# A nanobody against a Mycolicibacterium DUF3060 domain-containing protein

We begin with a 124-residue nanobody that rests all three CDR loops on a patch of strands and adjoining loops in its target, a DUF3060 domain-containing protein from Mycolicibacterium.

Target sequence: MAAAGVIALPLALTVGMPGAAAKNGDTHVTGQGIEQTLDCNNSTLFVNGTDIHVNALGTCWAVTVQGSSNVVVADNVINDITVYGYDQTVFYKNGDPLLVDRGRELQMTNQIARVPA

Starting design: QVQLVESGGGLVQAGGSLRLSCAASGRDSSILAMGWFRQAPGKEREFVAAILLIGGKTYYADSVKGRFTISRDNAKNTVYLQMNSLKPEDTAVYYCAASTLLTFYYRAERVAYWGQGTQVTVSS

Predicted complex (target, then binder):
Amino acid sequence: MAAAGVIALPLALTVGMPGAAAKNGDTHVTGQGIEQTLDCNNSTLFVNGTDIHVNALGTCWAVTVQGSSNVVVADNVINDITVYGYDQTVFYKNGDPLLVDRGRELQMTNQIARVPA
Amino acid sequence: QVQLVESGGGLVQAGGSLRLSCAASGRDSSILAMGWFRQAPGKEREFVAAILLIGGKTYYADSVKGRFTISRDNAKNTVYLQMNSLKPEDTAVYYCAASTLLTFYYRAERVAYWGQGTQVTVSS
């Protein structure tokens, strides 16, 4: 108890983790008809365009997709997945992100789903 | 290394149905999609249908939409192509394909593994 951070969890836990995992900048994929495999490295992944396909390895802090007909397959997403536009697809294997589909209110069809690894 | 083995081809009359199977043996964890291409005599190999191995999103060539259905048995690592309302212009050798790219279905050059092909002949 006292040795374990004196009323607190181990010091390593409190030093590196100020409540929630911190993001590591931004990763942008922008264009048309692009396919890319990338390591998210705890960044926020922004996908903006049309017919973009991303295989996002590692951990994404967040995923934001804007445009149409984009597909993201992510290993792990921490904070949120936010989709604007239509015909967007985001599959994630792990994490418990907040899911936000801004296209649904306009009767636009998007898909955000946790899927098996 | 992956080997793809197609089955289910044959001769069928126009309006009929066939179901193709593609069994994948071996493992390559970098494979992201599987699907089907076809090649008629004197023509380039053309995309027919694809399915993403993660999430199961499907894609079809315009010429087969509404008539063909691609599906996958995750437990057996097998992909199927259900072909309904077959037409003489569907006559071709059908090739199973697997790729390490999500968009391989746009271009045959993006296919990492091909099957040997199975003949489908649709008589009028």

Numbering is sequential along each chain, not by an antibody scheme. In CDR1, L32 lies against target N55. In CDR2, I54 meets target V73 and K93, while K57 covers target V71, T89 and F91. CDR3 hydrogen-bonds to target E35, H53 and D51.

All structures and binding effects here are computed, and only experiments could confirm them. Every substitution is made in the nanobody, on the best design so far, which we call the parent sequence.

## 1. L32A and K57R

We shorten L32, which touches target N55, and put arginine in place of K57, which spans target V71, T89 and F91. Compared with the parent sequence, the pair is predicted to reduce affinity and is dropped. No reliable pose emerges, and we cannot separate the two effects.

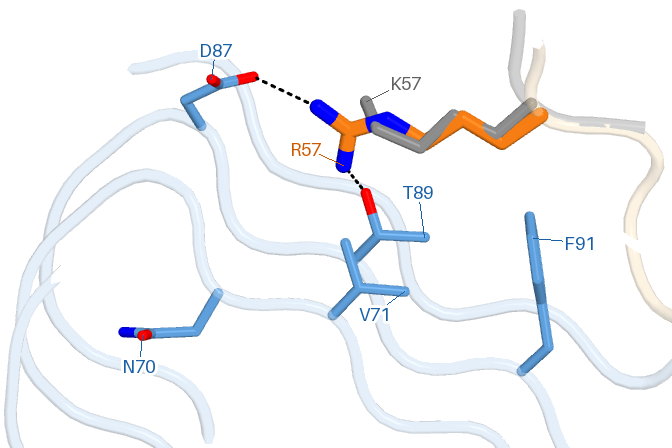
K57R, old side chain gray and new orange, with target N70, V71, D87, T89 and F91 in blue. In every panel, a dashed line is a polar contact in that particular model; the text follows the consensus of the predictions, so the two can differ.

## 2. Y106K and A108P

Y106 hydrogen-bonds to target D51, while A108 has no steady target contact. Introduced together, Y106K and A108P give a greatly improved computed affinity, and both are carried forward.

K106 forms a salt bridge with target D51, and P108 makes no lasting contact. Meanwhile, T103 stops packing against target E35, and Y105 loses its hydrogen bond to target H53. Charge pairing may help, and proline may stiffen the loop, but neither is tested alone.

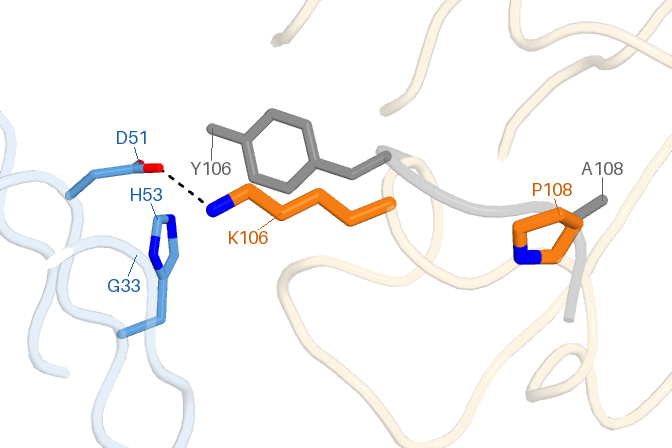
Y106K and A108P with target G33, D51 and H53.

## 3. R110N

R110, in CDR3, has no regular partner on the target. Grafting R110N onto the parent sequence leaves its predicted grip about the same, so R110 stays. Asparagine finds no partner either, which probably explains the indifference.

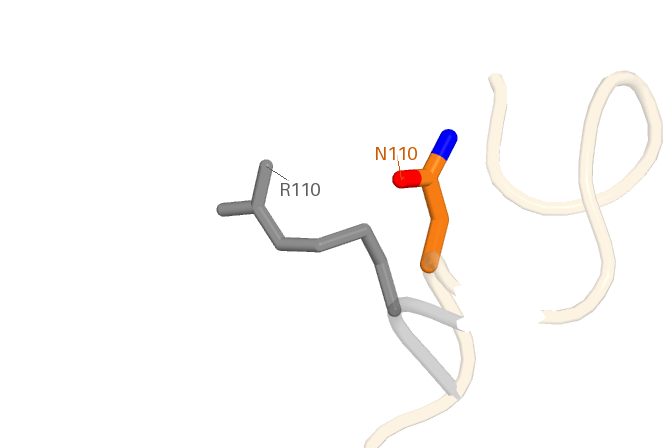
R110N, with no target residue near enough to draw.

## 4. L102Y

L102 nestles against target E35, H53 and V73, with a backbone hydrogen bond to that glutamate. Modeling suggests that with L102Y the binder retains its affinity. Tyrosine keeps those contacts and adds packing and a hydrogen bond at target N55, perhaps only repaying the cost of taking its hydroxyl out of water. We keep leucine.

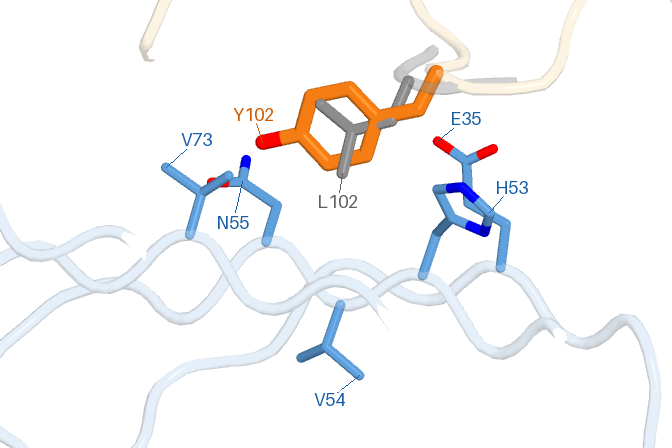
L102Y with target E35, H53, V54, N55 and V73.

## 5. T103S

T103 hydrogen-bonds to target E35 through both backbone and side chain, and leans on target H53. For variant T103S, predicted affinity is higher, making it the parent sequence.

Serine preserves these interactions, and neighboring L102 now reaches target N55. Shedding a methyl group while keeping the hydroxyl may let the loop settle more comfortably.

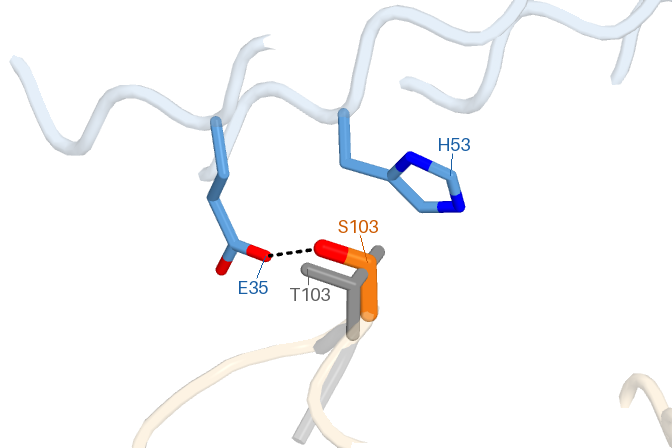
T103S with target E35 and H53.

## 6. S103P and K106R

Now we replace S103, bonded to target E35, and K106, paired with target D51. These substitutions are predicted to reduce affinity sharply, and neither is kept.

The variant has no dependable pose. Proline lacks both a hydroxyl and a backbone NH, making it a plausible culprit, although arginine may contribute.

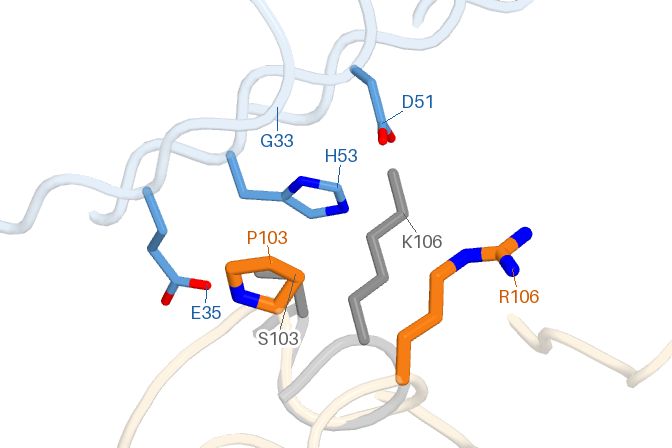
S103P and K106R laid onto the earlier design's pose, with target G33, E35, D51 and H53.

## 7. L102F

L102 now touches target E35, H53, N55 and V73. Introduced into the binder, L102F leaves computed affinity essentially conserved. Phenylalanine reaches the same residues and keeps the backbone bond, suggesting that leucine already covers this surface adequately. Leucine stays.

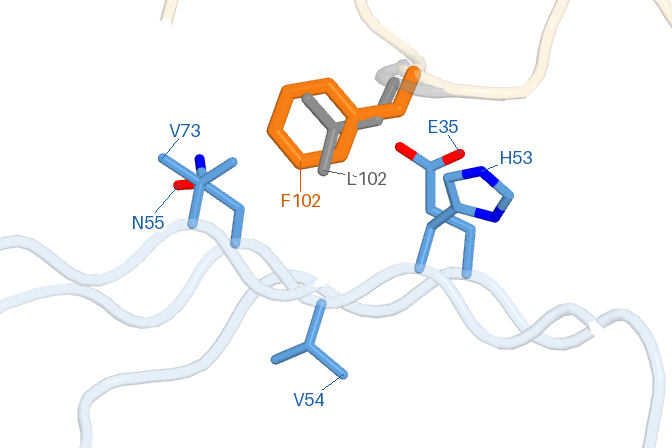
L102F with target E35, H53, V54, N55 and V73.

## 8. F104L

F104 sits in CDR3 without consistently touching the target. Grafting on F104L leaves the modeled grip much as it was, and we keep F104.

Leucine also lacks a steady contact. Nearby, Y105 gains a hydrogen bond to target D51 and packing against target H53, while L102 loses packing against target E35. These shifts may offset each other.

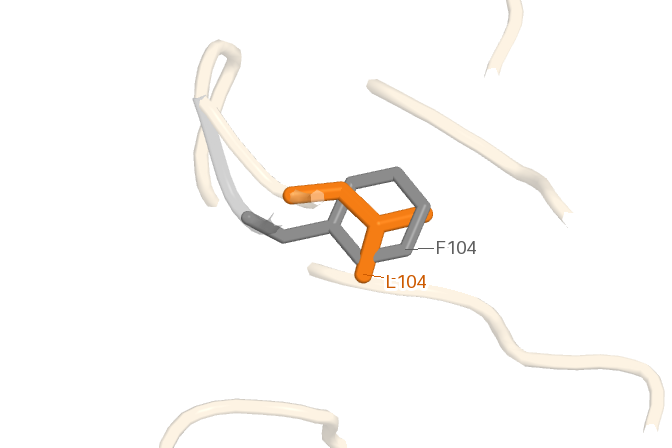
F104L, with no target residue within drawing distance.

## 9. L101Y

L101, in CDR3, rests against target E35. Modeling suggests that with L101Y the binder gains affinity, so tyrosine joins the parent sequence.

Y101 lies against the same glutamate, and Y105 gains a hydrogen bond to target D51. That bond also appears with F104L without a net benefit, so the ring's broader packing surface may matter too.

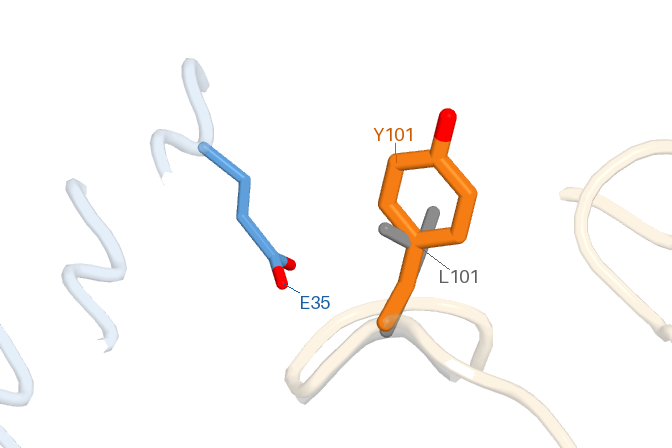
L101Y with target E35.

## 10. G56D

G56, in CDR2, makes no persistent target contact. For variant G56D, expected affinity is similar to that of the parent sequence, which we retain.

Aspartate only grazes target F91. I54 picks up target V115, and K57 trades packing against target T89 for a salt bridge with target D87, apparently an even exchange.

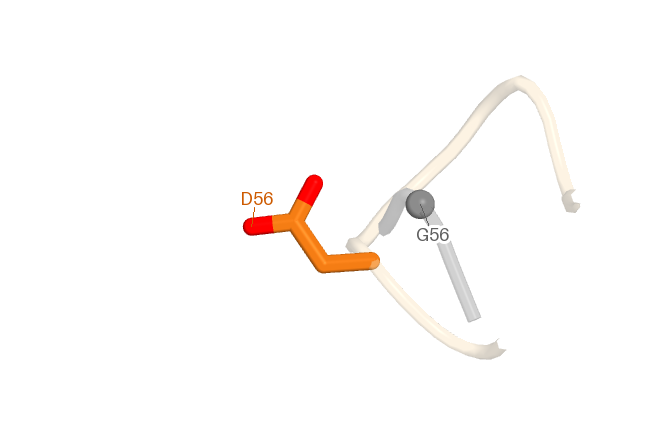
G56D, with no target residue close enough to show.

## 11. G55F and S103R

G55 brushes target F91 and V115, while S103 holds target E35 and H53. Together, G55F and S103R are predicted to reduce affinity severely, and we discard them.

No convincing pose remains. Either bulky side chain could crowd the interface, and we cannot say which is responsible.

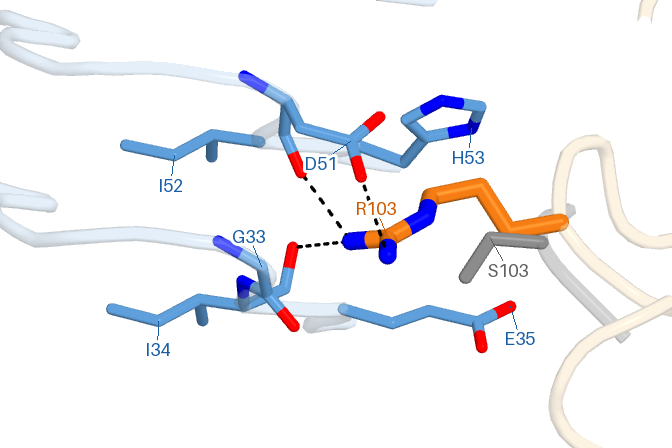
S103R with target G33, I34, E35, D51, I52 and H53.

## 12. Y101V

Y101 lies against target E35. Introduced here, Y101V compromises computed affinity, so tyrosine stays.

Valine still touches target E35, and R107 gains a hydrogen bond to the backbone of target G33. However, L102 loses packing against target E35, and Y105 loses its bond to target D51. Since tyrosine outperforms both leucine and valine, its ring may help position the loop.

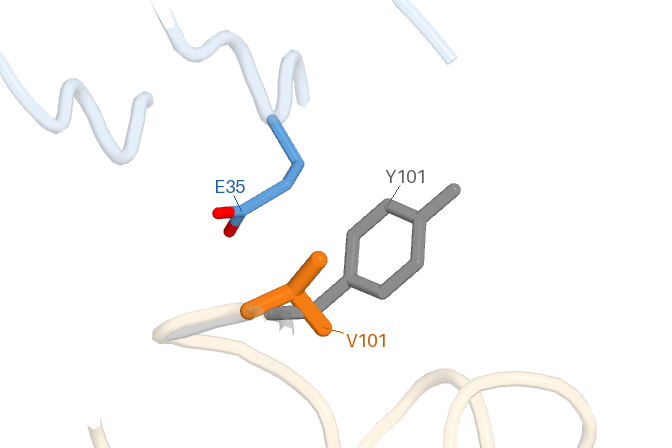
Y101V with target E35.

## 13. Y105R

Y105 hydrogen-bonds to target D51 and leans on target H53. Grafting on Y105R leaves the predicted grip roughly unchanged, and it is not adopted.

Arginine forms a salt bridge with target D51 but gives up the histidine contact, and S103 loses its side-chain bond to target E35. Those losses plausibly cancel the gain.

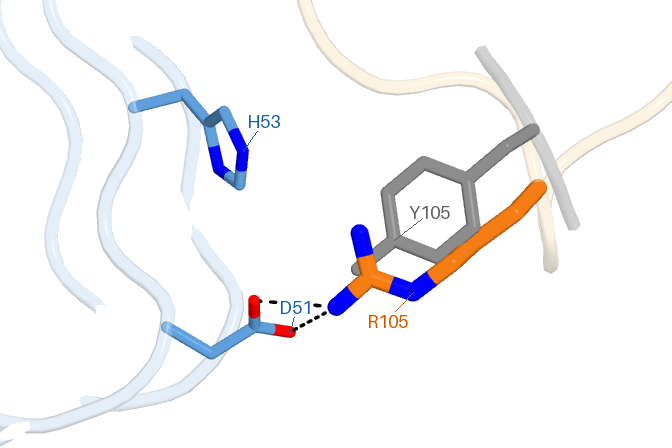
Y105R with target D51 and H53.

## 14. L32S

L32 provides CDR1's contact with target N55. Modeling suggests that with L32S the binder loses affinity, so we keep leucine.

Serine scarcely reaches that asparagine, and Y105's bond to target D51 disappears. Nonpolar bulk seems useful here, consistent with the earlier pair containing L32A.

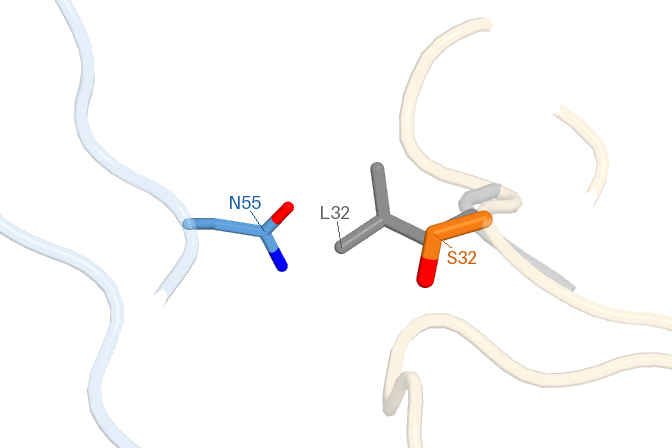
L32S with target N55.

## 15. S103D

S103 offers its backbone and hydroxyl to target E35, beside target H53. For variant S103D, predicted affinity is far lower, and serine stays.

There is no trustworthy pose to inspect. Aspartate probably repels the glutamate while removing a hydrogen-bond donor, and this time no second substitution clouds the result.

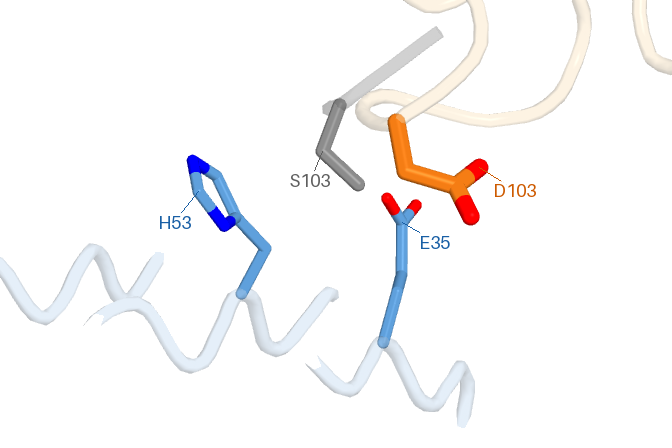
S103D laid onto the earlier design's pose, with target E35 and H53.

## 16. L102A

L102 spans target E35, H53, N55 and V73. Compared with the parent sequence, L102A is predicted to reduce affinity drastically and is dropped.

Alanine merely skims target H53 and V71, and the backbone bond to target E35 is gone. K57 also loses target F91, and Y105 its bond to target D51. With tyrosine and phenylalanine tolerated, this position appears to need bulk to seat the loop.

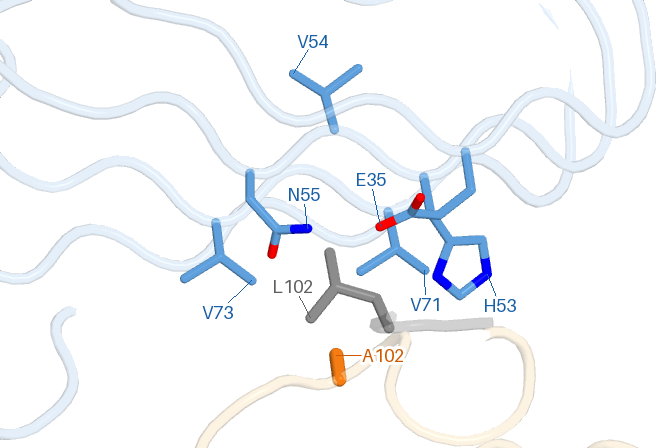
L102A with target E35, H53, V54, N55, V71 and V73.

## 17. I54F

I54, in CDR2, contacts target V73 and K93. Introduced into the binder, I54F leaves modeled affinity about the same. The ring keeps target K93 and exchanges target V73 for A117, seemingly moving the packing without improving it. Isoleucine stays.

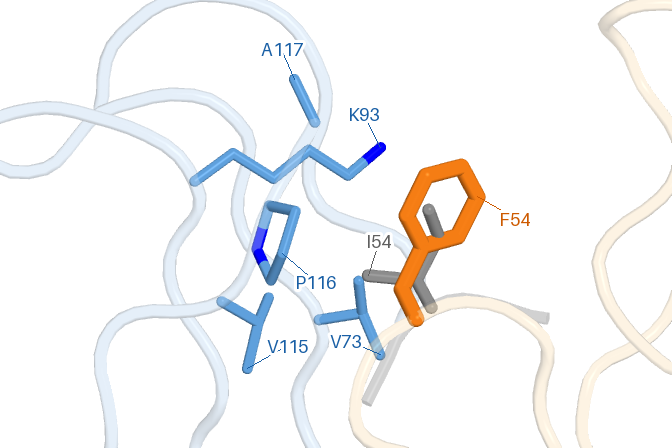
I54F with target V73, K93, V115, P116 and A117.

## What this target wants

The best design carries L101Y, T103S, Y106K and A108P. Its interface is modeled with confidence, and it is predicted to bind far better than the start.

Final design: QVQLVESGGGLVQAGGSLRLSCAASGRDSSILAMGWFRQAPGKEREFVAAILLIGGKTYYADSVKGRFTISRDNAKNTVYLQMNSLKPEDTAVYYCAASTYLSFYKRPERVAYWGQGTQVTVSS

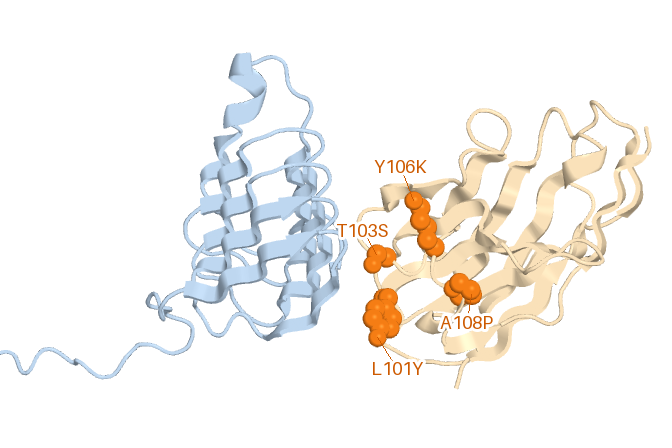
The final complex, target pale blue and binder pale orange, with side chains that differ from the start as orange spheres.

The predictions favor a CDR3 seated on target E35 and H53, with tyrosine at 101, leucine or an aromatic at 102, and a small hydroxyl side chain, preferably serine, at 103. Either tyrosine or arginine at 105 can engage target D51. K106 and P108 are favored as a pair, although the lysine's salt bridge is not among the final model's main contacts.

Around this center, L32 covers target N55, Y59 hydrogen-bonds to target H53, and I54 and K57 lie across the largely nonpolar patch around target V71, V73 and F91.

The predictions argue against shrinking binder positions 32, 101 or especially 102, and against an acid at 103. Proline or arginine at 103 and phenylalanine at 55 are also suspect, though each is tested only in a pair. Extra polar contacts offer little predicted benefit when they displace existing ones.